The target is a metalloprotease from Microbacteriaceae, possibly a single domain of it: MKVTVTRHGGFAGITRTWTVDIDDLPDAAQWRKLVDSLPWDSPASAPQPDRFVYNVTCNQRRAVLPEEHLTDDWRRLISLVQGEPQPPRR

The starting nanobody, numbered sequentially along its chain: QVQLVEYGGGSVQAGGYLRLSCVASGSTSSIEATGWYRQAPGKERELVASITSGGRIDYADSVKGRFTISRDNAKNTVYLQMNSLKPEDTAVYYCAAEIKGPLRARYWGQGTQVTVSS

Here is the predicted structure of the unmutated complex.
């Protein structure tokens, strides 16, 4: 199960892409549950100047997420795919 | 982590000039762009100038021909030379950096006041 994150926008307009295969992770079952629980296929938001927008894809599922609309669960998944430490819990 | 500190703010007469500095520390090799924003009282923060690690430079229309952004990689410093200053340029000026890796991809300095009097 490959999850791809593409970050667009910012004031520089630089695009970056990250991919992880969740099945290669020690906690694969936990991460698969997270992916299956997320609200995929959200309506696209209007572009915001200087803001980042995240495109997340997994198989046929897609989400377009302005940085200001990221929930804690989306932040957890994006941080995993980027290879970063998990964000602080609420 | 990246830390940014602004220097060089102050008060000048209209037609004067100032040079702002943004000194970066921490994981500075991860910076892919540095920008200057400004915010006047009661107004929204606006991008004034930016420079990428590859050297692409952009300016807001309101400052083109008057402001120049430049970078000194050896000092991890980005400069904003502000010439022909107008009272409308009065604002707090903020340095911002965008970095390549993490979800928290933008960092801000504390800001420096620029005041241009008639």

Nothing was measured in a lab, so every structure and every effect described here is a computer prediction.

The first mutant, G35P/A97Y, was predicted to bind far worse than the starting design. Gly35 in CDR1 and Ala97 in CDR3 had only grazed the target's Phe11, and after the change no reliable complex emerged. A rigid proline or a bulky tyrosine may have crowded that ring or disturbed the nanobody's fold.

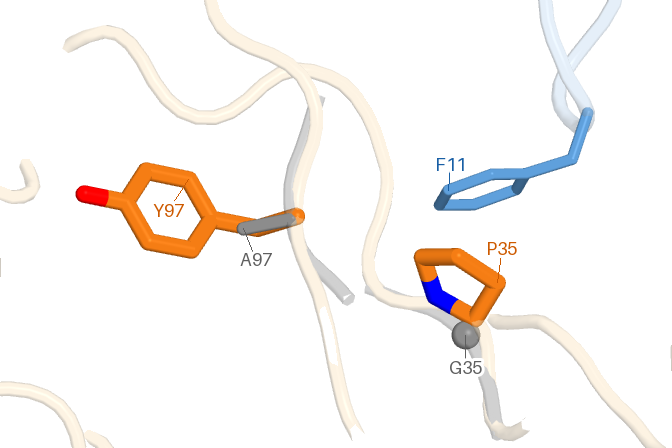
G35P/A97Y laid onto the earlier pose near Phe11, with old side chains gray, new ones orange and target residues blue. Throughout, dashed lines are the polar contacts of just the one model drawn; a bond that most other predictions lack is treated as absent in the text.

With I99F/L103I/R106P, all in CDR3, predicted affinity decreased sharply. Ile99 had made a backbone hydrogen bond to the target's Arg7, Leu103 had rested against its Tyr54, Arg75 and Ile78, and Arg106 had formed a salt bridge with its Glu67. The mutant had no dependable pose, and the blame could not be divided.

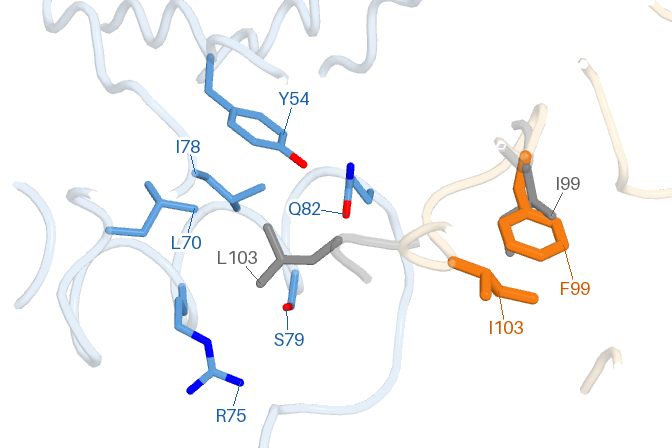
L103I and I99F laid onto the earlier pose, with target residues including Tyr54, Arg75 and Ile78.

L103R/R106K was predicted to be very harmful, and its placement was uncertain. Arginine at 103 would bring positive charge to a partly hydrophobic patch beside the target's Arg75. Lysine at 106 kept the charge but lacked arginine's broad head, which may help it reach both Glu67 and the Asp50 backbone of the target.

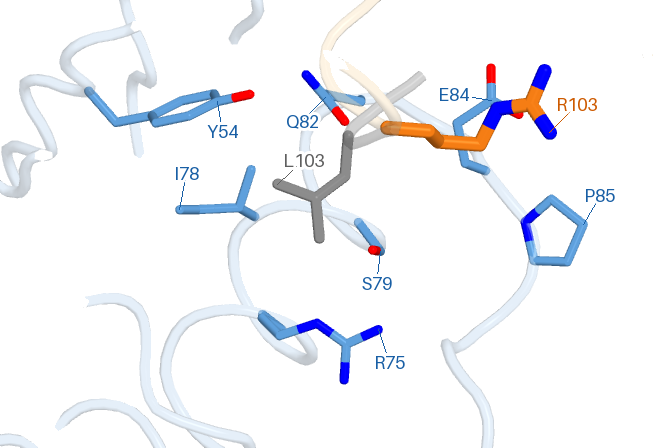
L103R laid onto the earlier pose near the target's Tyr54, Arg75, Ile78 and Gln82.

The single CDR2 mutation S50D made predicted binding much weaker. The nanobody's Ser50 had lain against the target's Phe11, as had Ala33 and the framework residues Tyr37 and Leu47. No credible pose remained, perhaps because a larger, strongly polar side chain is hard to bury against an aromatic ring.

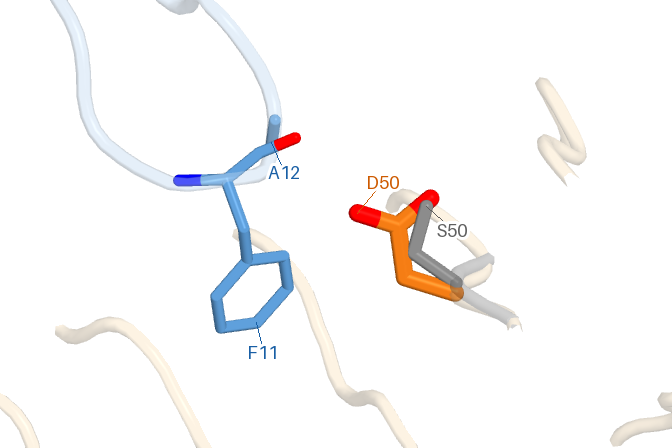
S50D laid onto the earlier pose beside the target's Phe11 and Ala12.

S50N/K100L was also predicted to bind far worse, with no trustworthy complex. Asparagine again put a larger polar group by the target's Phe11, while leucine replaced a CDR3 lysine that had leaned on the target's Arg16. The previous mutant made position 50 a suspect, without clearing position 100.

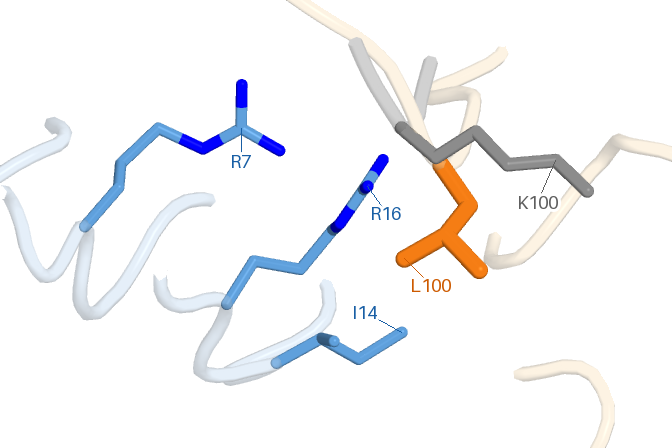
K100L with the target's Arg7, Ile14 and Arg16.

For K100Q/A105M, predicted affinity decreased steeply. Besides altering the contact with the target's Arg16, this mutant put a long methionine where CDR3's small Ala105 had met the target's Phe52. Crowding was plausible, but with two mutations and no settled pose it remained a guess.

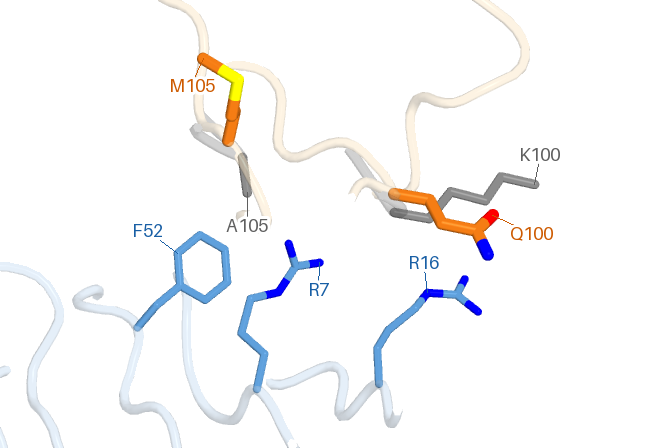
A105M and K100Q laid onto the earlier pose near the target's Arg7, Arg16 and Phe52.

Predicted binding was much weaker for E32S/T34S/R106E, which could not be placed reliably. In CDR1, Glu32 had formed salt bridges with the target's Arg7 and Arg16, while Thr34 had hardly reached its Phe11. Serine at 32 removed a complementary charge, and glutamate at 106 would face the target's acidic Glu67. Either could have been costly.

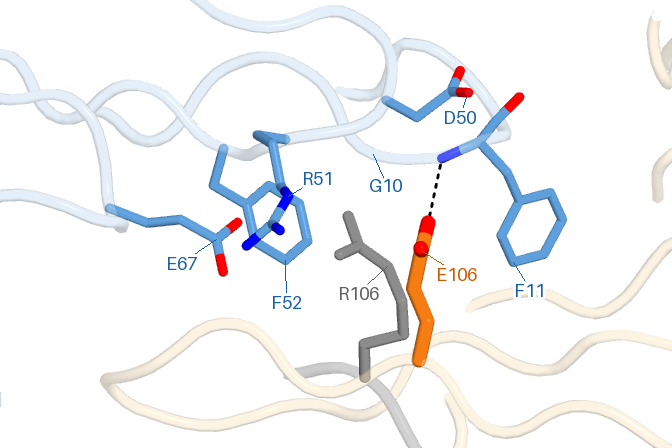
R106E among the target's Asp50, Arg51, Phe52 and Glu67.

G35S/K100Y was predicted to be very harmful too. It added a side chain at the glycine next to the target's Phe11, and a large ring where Lys100 had met the target's Arg16. No convincing pose showed which mattered, and the starting nanobody remained the best design so far.

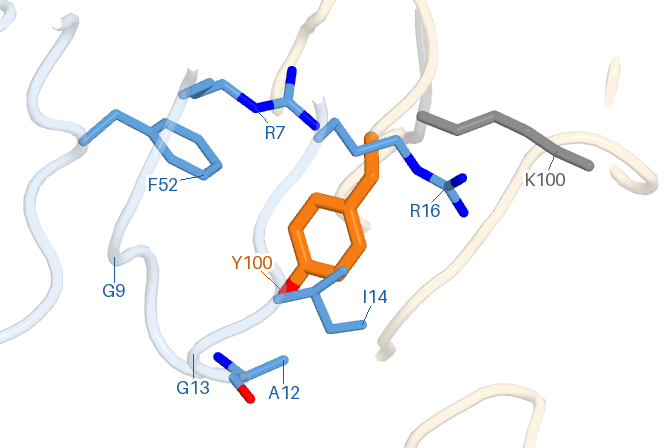
K100Y laid onto the earlier pose near the target's Arg7, Ile14 and Arg16.

With G101E/R104S in CDR3, predicted affinity increased greatly, and both mutations were carried forward. Gly101 had made a backbone hydrogen bond to the target's Gln82, whereas Glu101 made one to its Arg7. Neither residue at 104 had a lasting contact. The loop seemed to resettle: Pro102 gained packing against the target's Trp18 and a backbone bond to its Tyr54, while Leu103 lost its own bond to Tyr54, and Glu98 and Lys100 also gave up contacts. Less positive charge may have suited this arginine-rich surface, though neither mutation was tried alone.

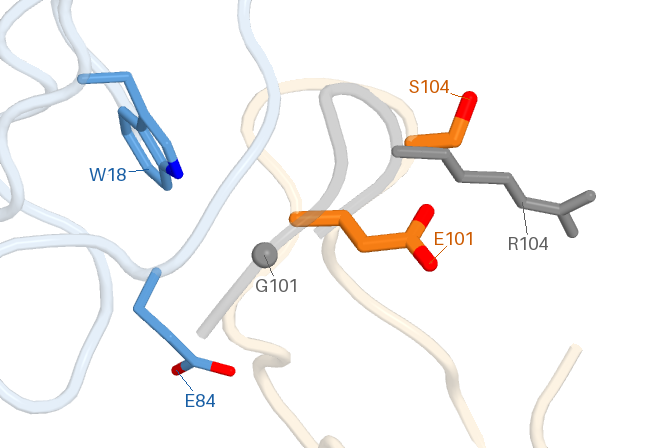
G101E/R104S with the target's Trp18 and Glu84.

P102V made predicted binding stronger again and became the best design so far. Proline had touched the target's Trp18 and Val81. Valine kept those contacts and the backbone bond to Tyr54, and added packing against Ile78 and Gln82 and a backbone bond to Gln82. Its branched side chain probably filled this hydrophobic hollow better, and unlike proline it has a backbone NH available for hydrogen bonding.

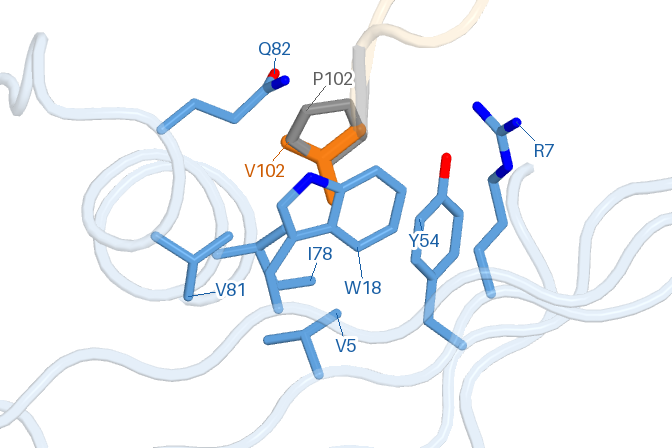
P102V among the target's Trp18, Tyr54, Ile78, Val81 and Gln82.

E101N/V102P was predicted to bind far worse than that design. Asn101 kept the backbone bond to the target's Arg7, but Pro102 lay against its Gln82 and Glu84, losing Trp18, Ile78 and Val81. The nanobody's Arg106 also drew near the like-charged Arg51 of the target. The drop exceeded the earlier gain from valine, hinting that losing Glu101 also hurt.

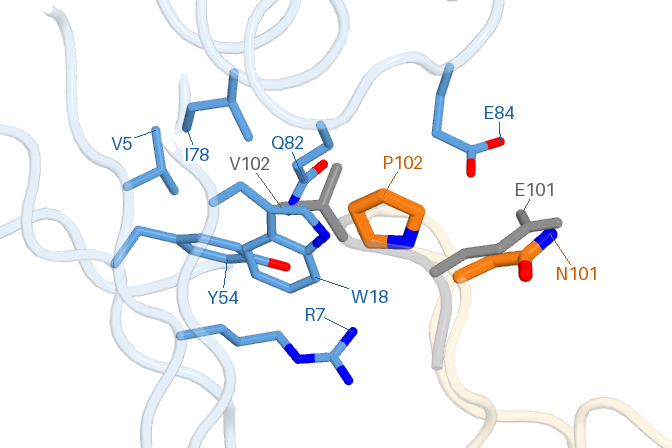
V102P and E101N near the target's Arg7, Trp18, Tyr54, Gln82 and Glu84.

For A97Y/V102I/R106Y, predicted affinity decreased markedly, and no reliable pose was found. Isoleucine was a modest enlargement of Val102, but it came with a bulky tyrosine near the target's Phe11 and the loss of Arg106's partner charge for the target's Glu67. The mutant therefore said little about isoleucine itself.

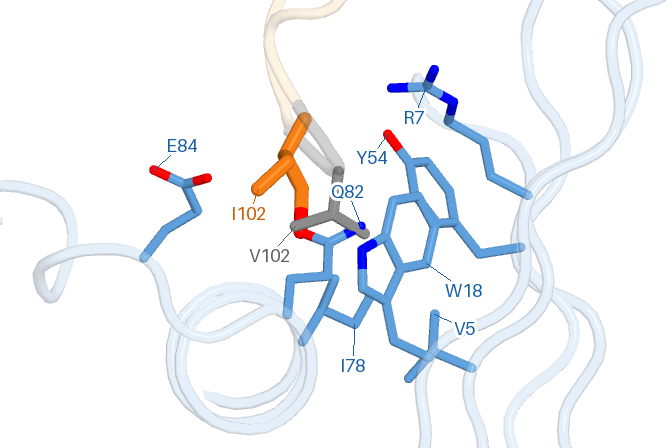
V102I among the target's Trp18, Tyr54, Ile78 and Gln82.

R106I alone was predicted to be very harmful. Arg106 had hydrogen bonded to the backbone of the target's Asp50, packed against its Phe52 and paired with its Glu67, whereas isoleucine held no lasting contact. This site apparently needed arginine's combination of reach, charge and hydrogen bond donors, which fitted the earlier mutants that had replaced it.

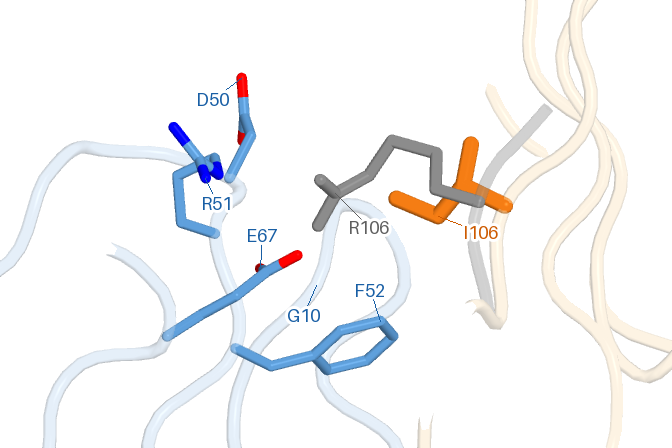
R106I beside the target's Asp50, Arg51, Phe52 and Glu67.

E32D/I99T/S104E was predicted to bind better, and all three mutations joined the best design so far. Asp32 preserved the salt bridges to the target's Arg7 and Arg16 and the contact with its Ile14, and Thr99 preserved the backbone bond to Arg7. Glu104 formed a salt bridge with the target's Arg75, where serine had had no steady partner, while Lys100 came close to the like-charged Arg16 of the target. The new bridge was an attractive explanation, but it was not isolated.

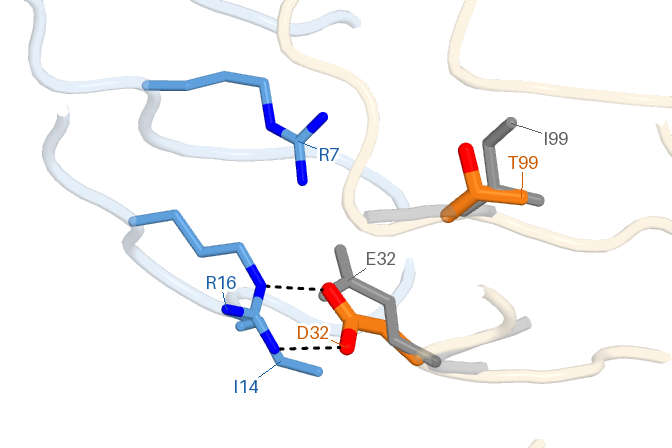
E32D and I99T with the target's Arg7, Ile14 and Arg16.

T52I, in CDR2, was predicted to be harmless, with no real gain, and was not kept. Threonine and isoleucine both rested against the target's Ile14. They share a branched shape, so this contact seemed to need neither the hydroxyl nor extra hydrophobic surface.

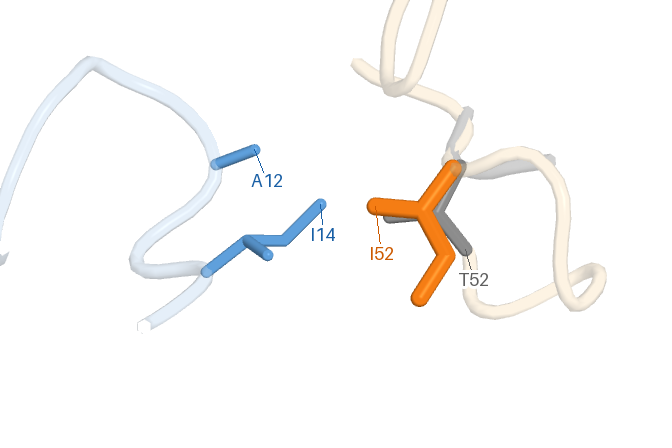
T52I next to the target's Ala12 and Ile14.

G35E made predicted binding much weaker. Glu35 only brushed the target's Phe11 and Ala12, but its neighbours suffered: Ala33 lost Phe11, and Asp32 lost both the target's Ile14 and the salt bridge to its Arg7. Arg106 gained some packing against the target's Asp50. Together with the proline and serine mutants, this suggested that position 35 had little room for a side chain.

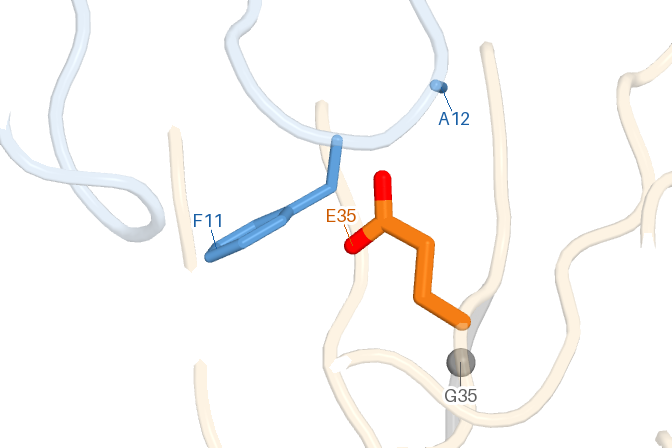
G35E beside the target's Phe11 and Ala12.

With T52I/K100D/E104S, predicted affinity was about unchanged, and the best design so far stood. Ile52 still touched the target's Ile14, though Asp32 no longer did. Asp100 stayed against the target's Arg16 without lysine's charge repulsion, but lost a backbone bond to its Gln82, and Ser104 gave up the bridge to its Arg75. Gains and losses may have cancelled; in any case, neither Lys100 nor Glu104 was indispensable.

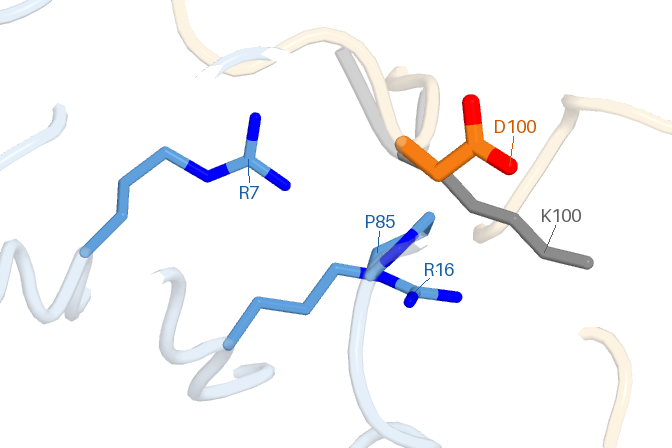
K100D near the target's Arg7, Arg16 and Pro85.

A33M/R106I was predicted to bind far worse. Met33 extended alanine's contact with the target's Phe11 to Ala12 and Ile14, and Ile106 now packed against its Gly10, Phe11 and Phe52. However, the bonds from 106 to the target's Glu67 and Asp50 were gone, as were Asp32's bridge to Arg7, Tyr37's bond to Asp50 and Thr52's contact with Ile14. Added packing evidently did not make up for the lost polar contacts.

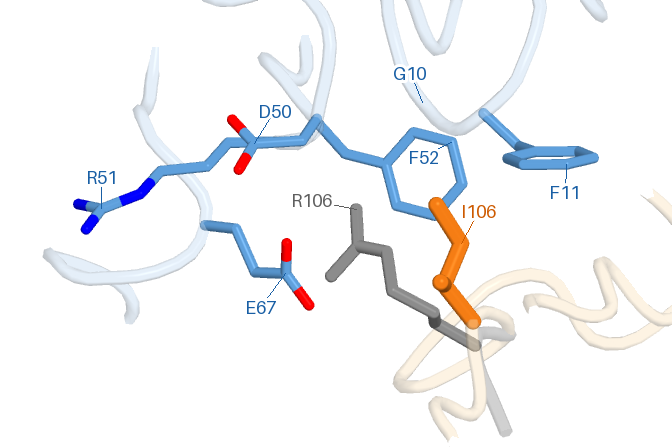
R106I with the target's Gly10, Phe11, Asp50, Phe52 and Glu67.

For V102S, predicted binding was weaker. Serine still touched the target's Trp18 and Gln82, kept the backbone bond to Tyr54 and added a hydrogen bond to the backbone of Ile78. It lost valine's packing against Ile78 and Val81 and the backbone bond to Gln82. Filling this hollow with a hydrophobic group seemed to matter more than the new polar bond.

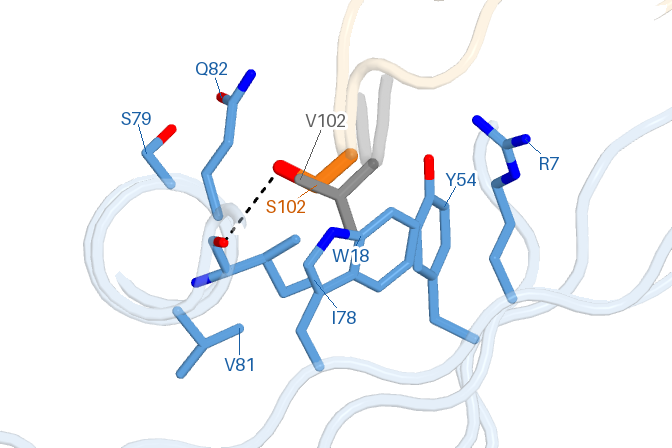
V102S among the target's Trp18, Tyr54, Ile78, Val81 and Gln82.

The best design overall carried E32D/I99T/G101E/P102V/R104E and was predicted to bind far better than the start, with a confidently modelled interface: QVQLVEYGGGSVQAGGYLRLSCVASGSTSSIDATGWYRQAPGKERELVASITSGGRIDYADSVKGRFTISRDNAKNTVYLQMNSLKPEDTAVYYCAAETKEVLEARYWGQGTQVTVSS

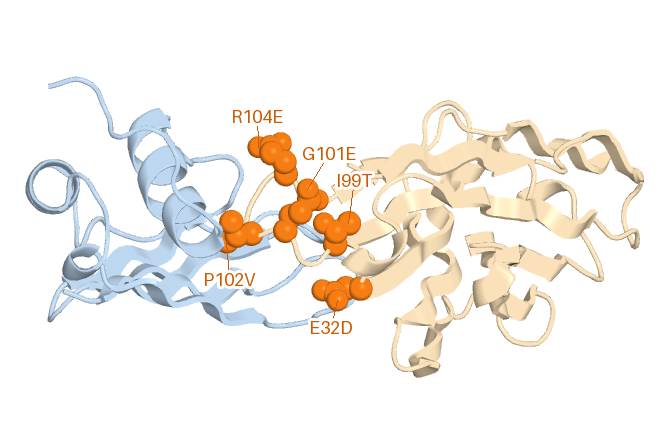
The whole final complex, with the target pale blue, the nanobody pale orange and side chains that differ from the start as orange spheres.

Against this target, the predictions favored a close fit around its Phe11, supplied by the nanobody's Ala33, Tyr37, Leu47, Ser50 and Glu98, with glycine retained at 35. In CDR3 they favored a compact hydrophobic valine at 102 among the target's Trp18, Ile78 and Val81, and arginine at 106 reaching its Glu67, Phe52 and Asp50 backbone. Leu103, against the target's Tyr54 and helix, and Ala105, against its Phe52, also carried the interface, although they were changed only in combinations.

The predictions also leaned toward acidic nanobody residues around the target's arginines: at 32 facing Arg7 and Arg16, at 101 near Arg7, and at 104 facing Arg75, none of them tested singly. Position 52 accepted threonine or isoleucine, and 100 accepted aspartate in one combination. The changes to avoid, by these predictions, were larger or charged side chains at 35 and 50, proline or serine at 102, and replacement of Arg106.